Interviewer: The target is sulfide:quinone oxidoreductase from Gammaproteobacteria, possibly a single domain of it: MKAKQVTDDFAVAEQLTADDVDMMAAAGFKTIICNRPDGESHGQPLRAEIQAVAEDHDMVFKYIPVVSGQLSLEDVAAFTEALDEAPKPVLAYCRSGTRSIQLWGLASGLKGMAPEEVVRLGAQAGYDLNGVAGWLAQQSEG

The starting binder is a nanobody: DVQLQASGGGSVQAGGSLRLSCVASQNILDFGLMGWYRQVPGSQRERVALILGNGIIYAGSVEGRFTISRDNAKNSIYLQMNNLKPEDSAVYYCRADGKDSYWGQGTQVTVSS

The predicted pose of the binder on its target:
Amino acid sequence: MKAKQVTDDFAVAEQLTADDVDMMAAAGFKTIICNRPDGESHGQPLRAEIQAVAEDHDMVFKYIPVVSGQLSLEDVAAFTEALDEAPKPVLAYCRSGTRSIQLWGLASGLKGMAPEEVVRLGAQAGYDLNGVAGWLAQQSEG
Amino acid sequence: DVQLQASGGGSVQAGGSLRLSCVASQNILDFGLMGWYRQVPGSQRERVALILGNGIIYAGSVEGRFTISRDNAKNSIYLQMNNLKPEDSAVYYCRADGKDSYWGQGTQVTVSS
């Protein structure tokens, strides 16, 4: 299980197992956000199983499912609210971490993080966020 | 330091209209997210209408009845509320996200039957 640090307060990961949640609790994470709809892959852990383990550790659990390729403004709004309200540090996961870090990048950019910094932090965590940065640049032209 | 001042609340009968205003103390082009939330006592604040960059979203319960707009010259956003219902009664808060999340103090809307 590999949590990929993005900022001091936020990390992303691939699909979690119950054992991974135990490790995230020991590492001090206070919130898990699941961005993966149930039923995407054979053998995928149910979100409710992950949630139950997180809540047994007194972690906050939030479910903001994003269908691959169908990230919407409603998803960004929900993710922005979750980051604002949730106890830190936060771990977000999906299948590969990509949807989770895209949501983070959009939320962070809409809160004023420079698109170049979004790209830099994304690359530090192992993700290419140039598409997110392009979208953000177009939004600030309004 | 950002300050948001919400106004325009009041009492109206069901079917009536109100227009809320929110004036920011700085240039609203600096915010990527602006909008309106509402809260009834004992509940969490709920989204009503947001401007996210160039996009707009509405809560399903208000879609078609409420319209959010922005006036950059006046550093303001507005919420036009038409065909008001008793369930729209709440304290309405404006929100803007820049470096941090900023909230106005709220304005009370009361809709009577």
């Amino acid at each position: 299980m590999k949590a990929k640090q993005v900022t001091d307060d936020f990390a992303v990961a691939e699909q979690l197992t119950a054992d991974d949640v135990d490790m995230m609790a020991a590492a001090g994470f206070k919130t898990i956000i699941c961005n993966r709809p149930d039923g995407e892959s054979h053998g995928q852990p149910l979100r409710a199983e992950i949630q139950a383990v997180a809540e047994d550790h007194d972690m906050v659990f939030k479910y903001i499912p994003v269908v691959s390729g169908q990230l919407s403004l409603e998803d960004v709004a929900a993710f922005t609210e979750a980051l604002d309200e949730a106890p830190k540090p936060v771990l977000a996961y999906c299948r590969s971490g990509t949807r989770s870090i895209q949501l983070w990048g959009l939320a962070s950019g809409l809160k004023g993080m420079a698109p170049e910094e979004v790209v830099r932090l994304g690359a530090q965590a192992g993700y290419d966020l140039n598409g997110v940065a392009g979208w953000l640049a177009q939004q600030s032209e309004g | 330091d950002v300050q948001l001042q919400a106004s325009g609340g009041g009492s109206v009968q069901a079917g009536g209209s109100l227009r809320l205003s929110c004036v920011a103390s700085q240039n609203i082009l600096d915010f990527g997210l602006m909008g309106w939330y509402r809260q009834v006592p004992g509940s969490q604040r709920e989204r009503v209408a947001l401007i996210l960059g160039n996009g707009i979203i509405y809560a399903g319960s208000v879609e078609g009845r409420f319209t959010i707009s922005r006036d950059n010259a006046k550093n303001s956003i507005y919420l036009q509320m038409n065909n008001l219902k008793p369930e729209d009664s709440a304290v309405y808060y404006c929100r803007a996200d820049g470096k941090d999340s900023y909230w106005g103090q709220g304005t009370q809307v009361t809709v009577s039957s």

Where do they meet?

Designer: On the target's helices carrying L73 to D84, L110 and K111, and Q138 and Q139, numbering each chain sequentially. The binder's CDR2 covers the two leucines and reaches the glutamines, framework Y37 and R47 hold target E81, and CDR3 meets target D84 and K111. All structures and outcomes here come from comparing computed models, and none is measured.

Interviewer: Should I prioritize L52A with G98H when choosing binders to make?

Designer: Yes, predicted binding rises sharply, and this becomes the parent, the design that further mutations build on. In CDR2, L52 rests against target L73, A77 and L110, whereas alanine only grazes that area. CDR3 position 98 brushes target K111 either way. Elsewhere, binder L33 gains packing on target L110, and N54 gains a hydrogen bond to target Q139. The loops may settle better, but neither mutation can be credited alone.

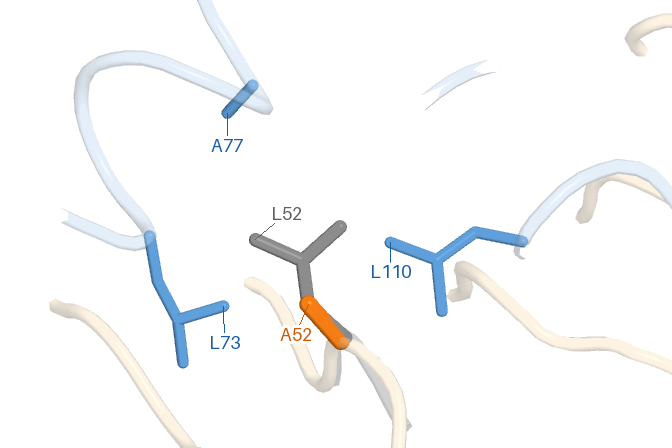
L52A beside target L73, A77 and L110, with the old side chain gray, the new one orange and target residues blue. Throughout, dashed lines are the polar contacts of just the one model drawn; the text counts only contacts that most of the models share.

Interviewer: Which direction does binding move with N54S and I57K?

Designer: Steeply downward in the prediction, with no reliable pose. In the parent's CDR2, N54 hydrogen-bonds to target Q139 and I57 lies against target L73 and E74. Serine may fall short, and lysine may cover the leucine poorly.

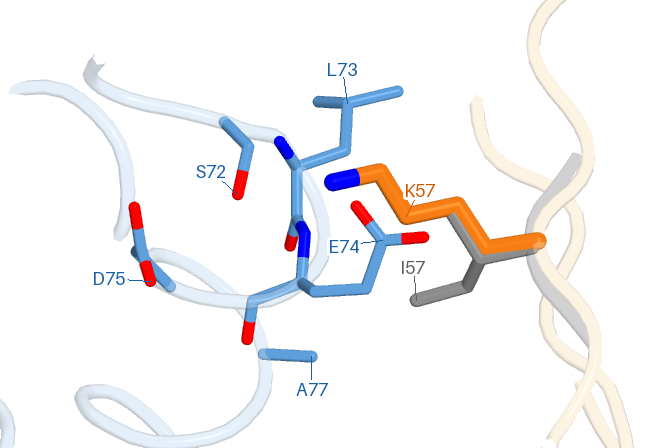
I57K laid onto the parent's pose, near target L73, E74 and A77.

Interviewer: I only have budget for improvements. Does G55T with D97Y, D100N and S101T qualify?

Designer: It doesn't; modelled binding drops sharply, and the binder cannot be placed confidently. Tyrosine removes the charge behind D97's salt bridge to target K111, a plausible cost. Parent S101 hydrogen-bonds to target D84 and K111, while G55 and D100 hardly touch the target. This step cannot separate their effects.

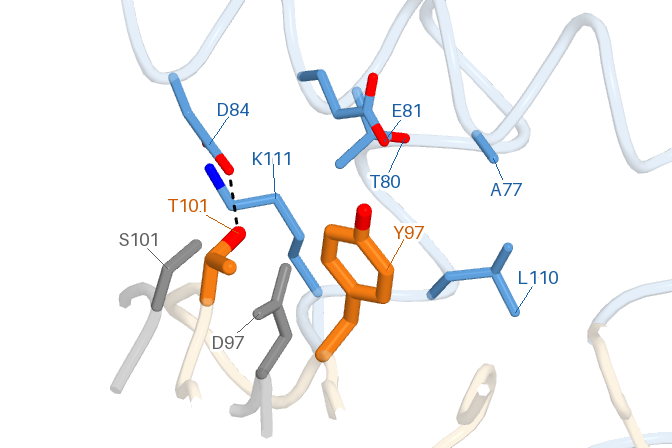
D97Y and S101T with target D84, L110 and K111.

Interviewer: Should I prioritize G32M, L33Q, D97Q and H98D together?

Designer: No, predicted binding falls a long way, leaving no dependable pose. G32 and H98 make only light contact in the parent. However, CDR1's L33, which sits against target T80 and L110, turns polar, and D97 again loses its charge. Either could hurt.

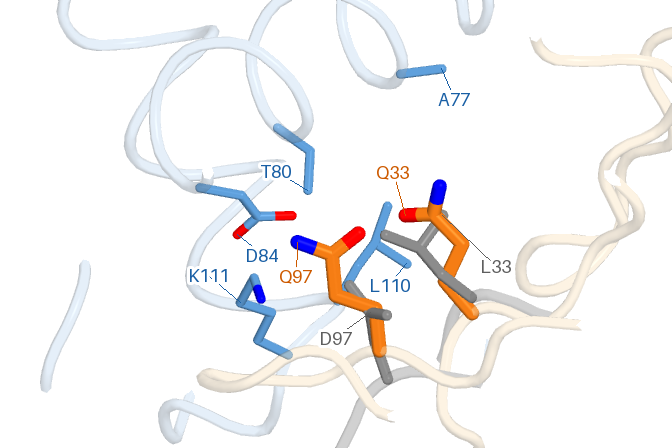
D97Q and L33Q laid onto the parent's pose, near target T80, L110 and K111.

Interviewer: Which way does binding go with G55N and K99Y?

Designer: Far downward, as computed. N55 adds a hydrogen bond to target Q139. Y99 keeps the backbone bond to target K111 and adds packing and a hydrogen bond at target G112. Meanwhile, binder N54 loses a bond to target Q139, and L33 loses its packing on target L110. These trades don't readily explain so large a fall.

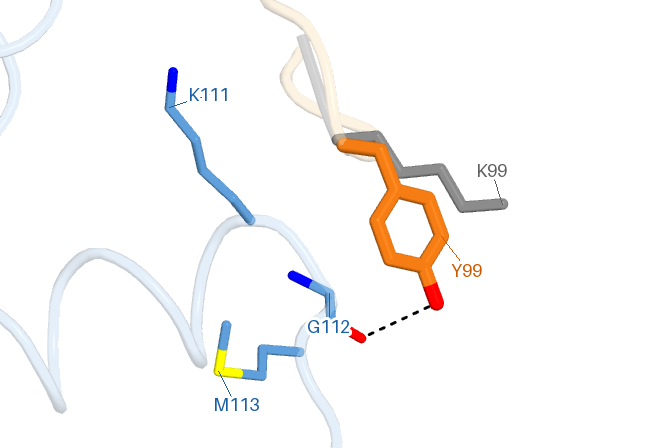
K99Y beside target K111, G112 and M113.

Interviewer: Does L50R with G55L earn a place in my budget?

Designer: It doesn't; expected binding is much weaker, with no trustworthy pose. These CDR2 positions only skim target A77 and L73, respectively. There may be little room for a long charged residue, or the loop may need glycine's flexibility.

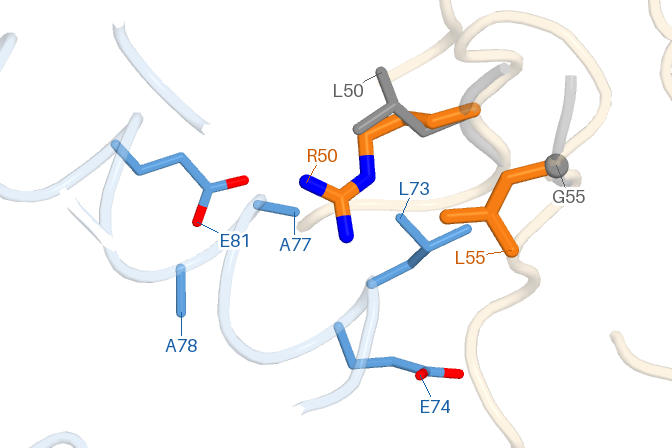
L50R and G55L laid onto the parent's pose, near target L73, E74 and A77.

Interviewer: Is G53T with D97R one to prioritize?

Designer: No, predicted binding falls heavily, and no convincing complex forms. Arginine puts a positive charge where D97 pairs with target K111, so repulsion is plausible despite target D84 nearby. Threonine may also crowd the spot where G53 grazes target L110 and Q139.

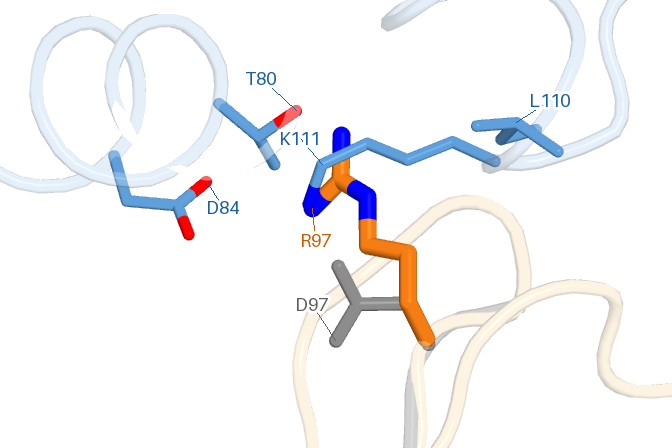
D97R laid onto the parent's pose, near target D84 and K111.

Interviewer: Where does binding move with I57N and S101R?

Designer: Sharply downward in the model, with the pose unresolved. Asparagine offers target L73 less hydrophobic surface than isoleucine does. Arginine replaces a small hydrogen-bonding group with bulk and positive charge beside target K111, probably a poor match.

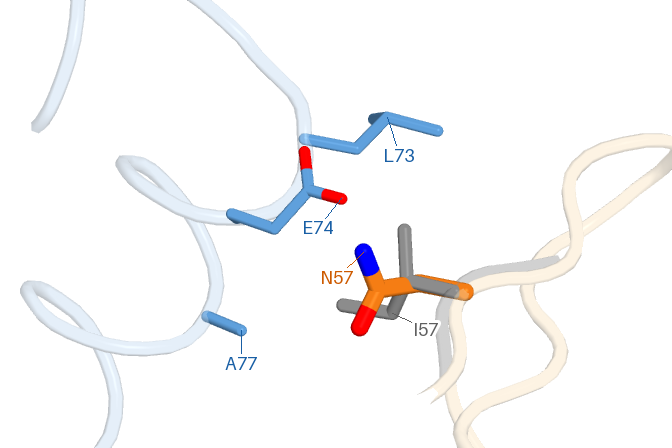
I57N laid onto the parent's pose, near target L73, E74 and A77.

Interviewer: Does L50P with G55T qualify as an improvement?

Designer: It doesn't; computed binding goes far down, without a reliable pose. Both original residues make little target contact, so I suspect the shape of CDR2. Proline removes a backbone hydrogen-bond donor, and threonine restricts angles that glycine allows.

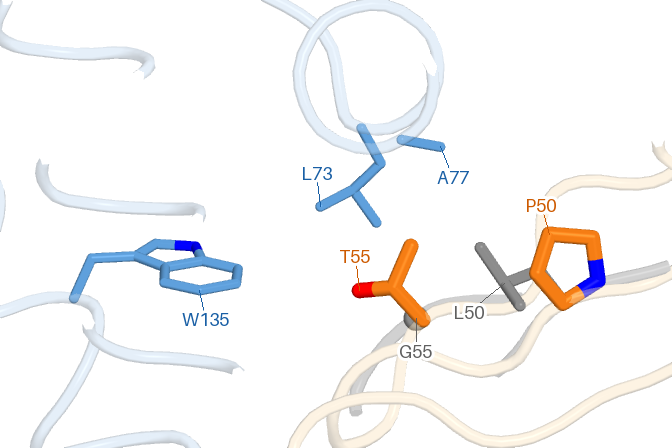
G55T and L50P laid onto the parent's pose, near target L73, A77 and W135.

Interviewer: Should I prioritize the set N54D, I57F, R95G and D97E?

Designer: No, predicted binding falls greatly, and the placement is uncertain. Glycine removes R95's salt bridge to target D84, and aspartate removes N54's side-chain donor near target Q139. The other two mutations enlarge residues already fitted against target L73 and K111. Any of these could contribute.

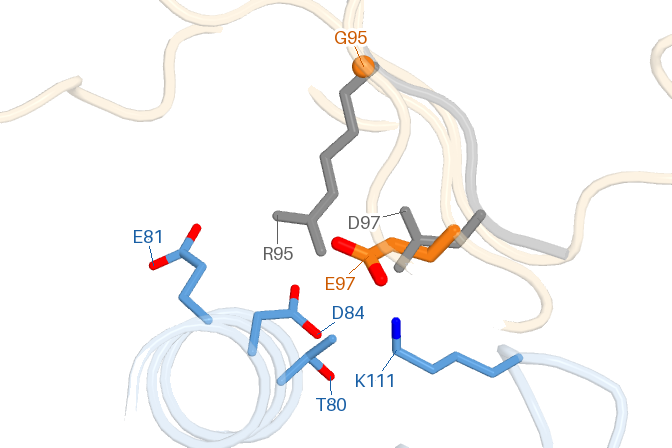
D97E and R95G laid onto the parent's pose, near target D84 and K111.

Interviewer: Which direction with L50F, N54Q, I57M and K99Q?

Designer: Downward, by prediction. F50 gains packing on target L73, E74 and A77, while M57 keeps only target L73. Q54 exchanges one bond to target Q139 for one to the backbone of target Q138, and Q99 retains the backbone bond to target K111. The contacts give no clear cause.

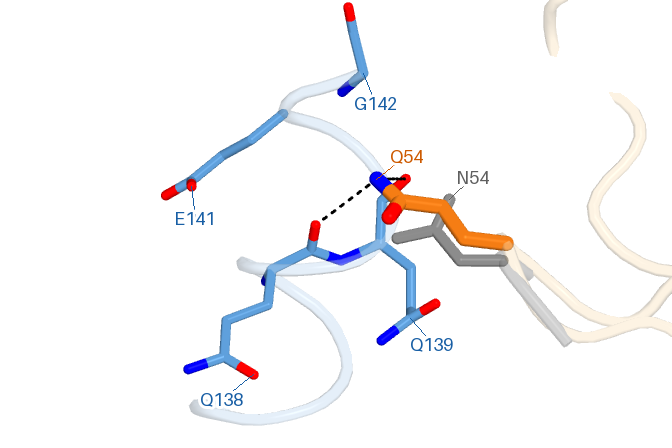
N54Q beside target Q138, Q139 and E141.

Interviewer: Does L29S with L33I fit my budget?

Designer: It doesn't; modelled binding drops steeply. Position 29 has no steady contact either way. The pose shifts, and position 33 leaves target T80 and L110 to graze target M23, while N54 loses a bond to target Q139. Isoleucine branches closer to the backbone than leucine and may fit poorly, though this step doesn't isolate it.

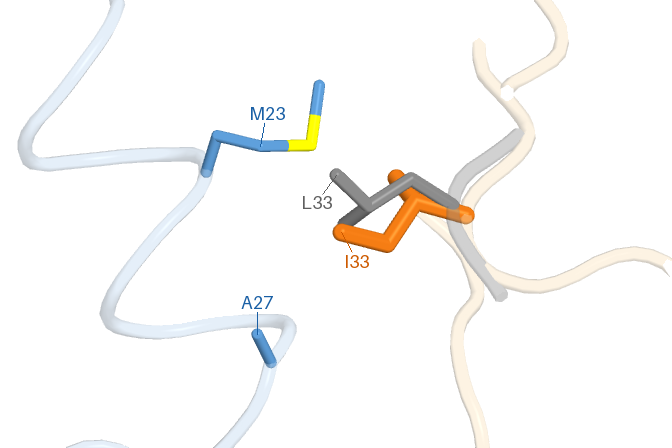
L33I near target M23 and A27, with the parent laid onto the new pose.

Interviewer: Should I prioritize A52L with S101T?

Designer: Yes, predicted binding rises greatly, making this the parent. The restored L52 lies against target L73 and L110, although L33 loses its packing on the latter. T101 keeps the hydrogen bond to target K111 but drops the one to target D84. Covering the leucines plausibly helps, yet the first step improves while removing L52, so the accompanying mutations may matter in both cases.

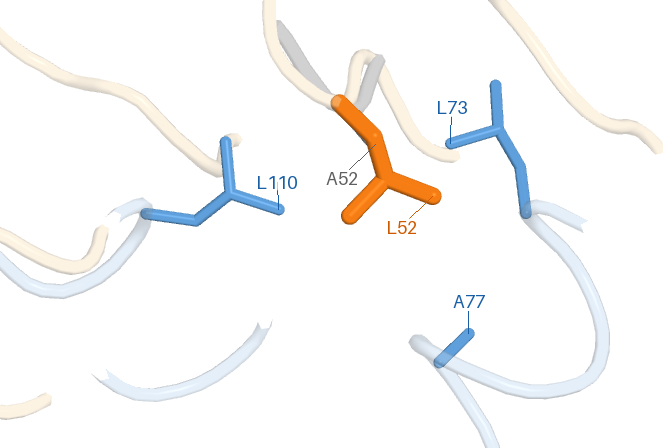
A52L beside target L73, A77 and L110.

Interviewer: Which way does binding move with L29S, G32L, N54R and D100G?

Designer: Upward in the prediction, and all four carry forward. L32 presses against target L110 and Q139, where glycine only brushes the leucine, and L33 regains its packing on target L110. R54 gives up one bond to target Q139 but reaches the backbone of target Q138 and E141, a job that suits a long hydrogen-bond donor. S29 and G100 make little or no contact, so L32 and R54 are the likelier contributors.

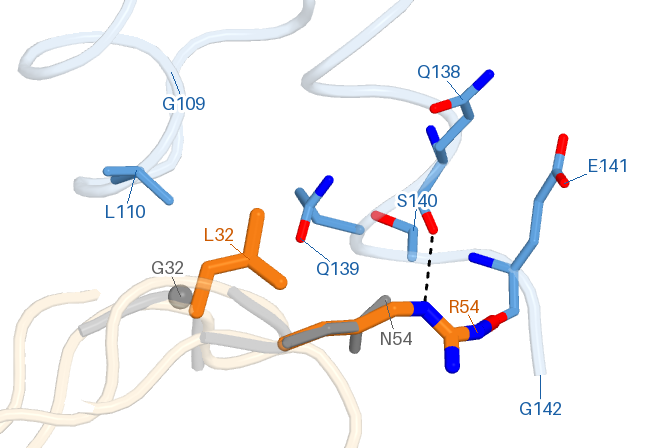
N54R and G32L beside target L110, Q138, Q139 and E141.

Interviewer: Does L33G with G53Y qualify for the budget?

Designer: It doesn't; expected binding falls sharply, with no credible pose. Glycine strips away L33's side chain at target L110, while tyrosine may be too bulky where G53 skirts target L110 and Q139.

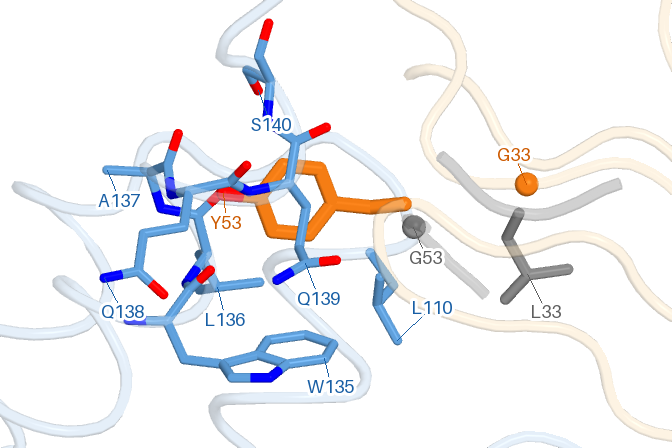
G53Y and L33G laid onto the parent's pose, near target L110, W135 and Q139.

Interviewer: Should I prioritize L52Y with R95N?

Designer: No, predicted binding falls far. Y52 keeps leucine's partners and adds target A77, but N95 loses the salt bridge to target D84. Binder Y37 and R47 lose packing on target E81 and A77, and R54 loses its bond to target E141. The missing bridge, or tyrosine nudging the binder, could be responsible.

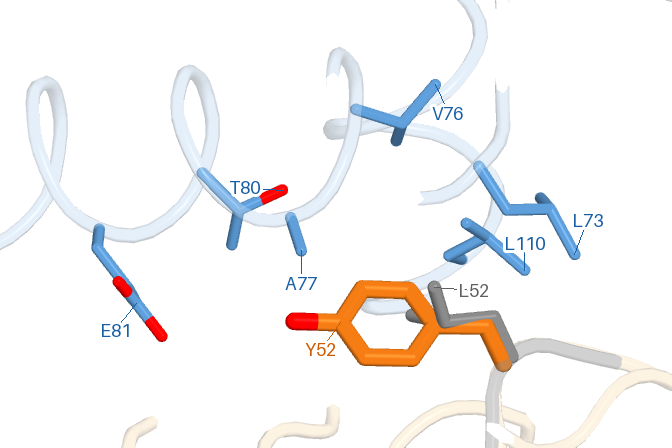
L52Y beside target L73, A77 and L110.

Interviewer: Which design comes out best overall?

Designer: The one carrying L29S, G32L, N54R, G98H, D100G and S101T, with L52 restored. It is predicted to bind far better than the start, with a confidently modelled interface: DVQLQASGGGSVQAGGSLRLSCVASQNISDFLLMGWYRQVPGSQRERVALILGRGIIYAGSVEGRFTISRDNAKNSIYLQMNNLKPEDSAVYYCRADHKGTYWGQGTQVTVSS

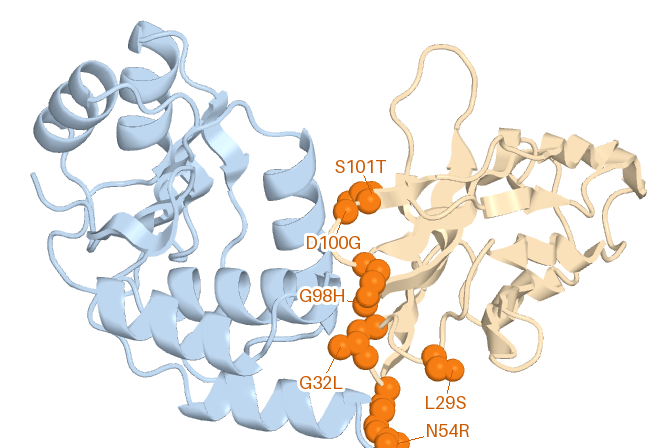
The final complex, with the target pale blue, the binder pale orange and side chains that differ from the start as orange spheres.

Interviewer: What does this target want from a binder?

Designer: The predictions favor aliphatic side chains over target L73 and L110, supplied by binder L32, L33, L52 and I57. Around that patch they favor matched polar partners: Y37 and R47 for target E81, R95 for target D84, D97 and T101 for target K111, and R54 for the target backbone at Q138 and E141. Binder position 99 holds target K111 through its backbone.

They disfavor variants that replace L33, L50 or I57, disturb the R95 and D97 salt bridges, or add side chains at G53 and G55. Those mutations all come with others, so each warning is an inference. Extra contacts alone do not ensure better predicted binding, particularly when existing ones are lost.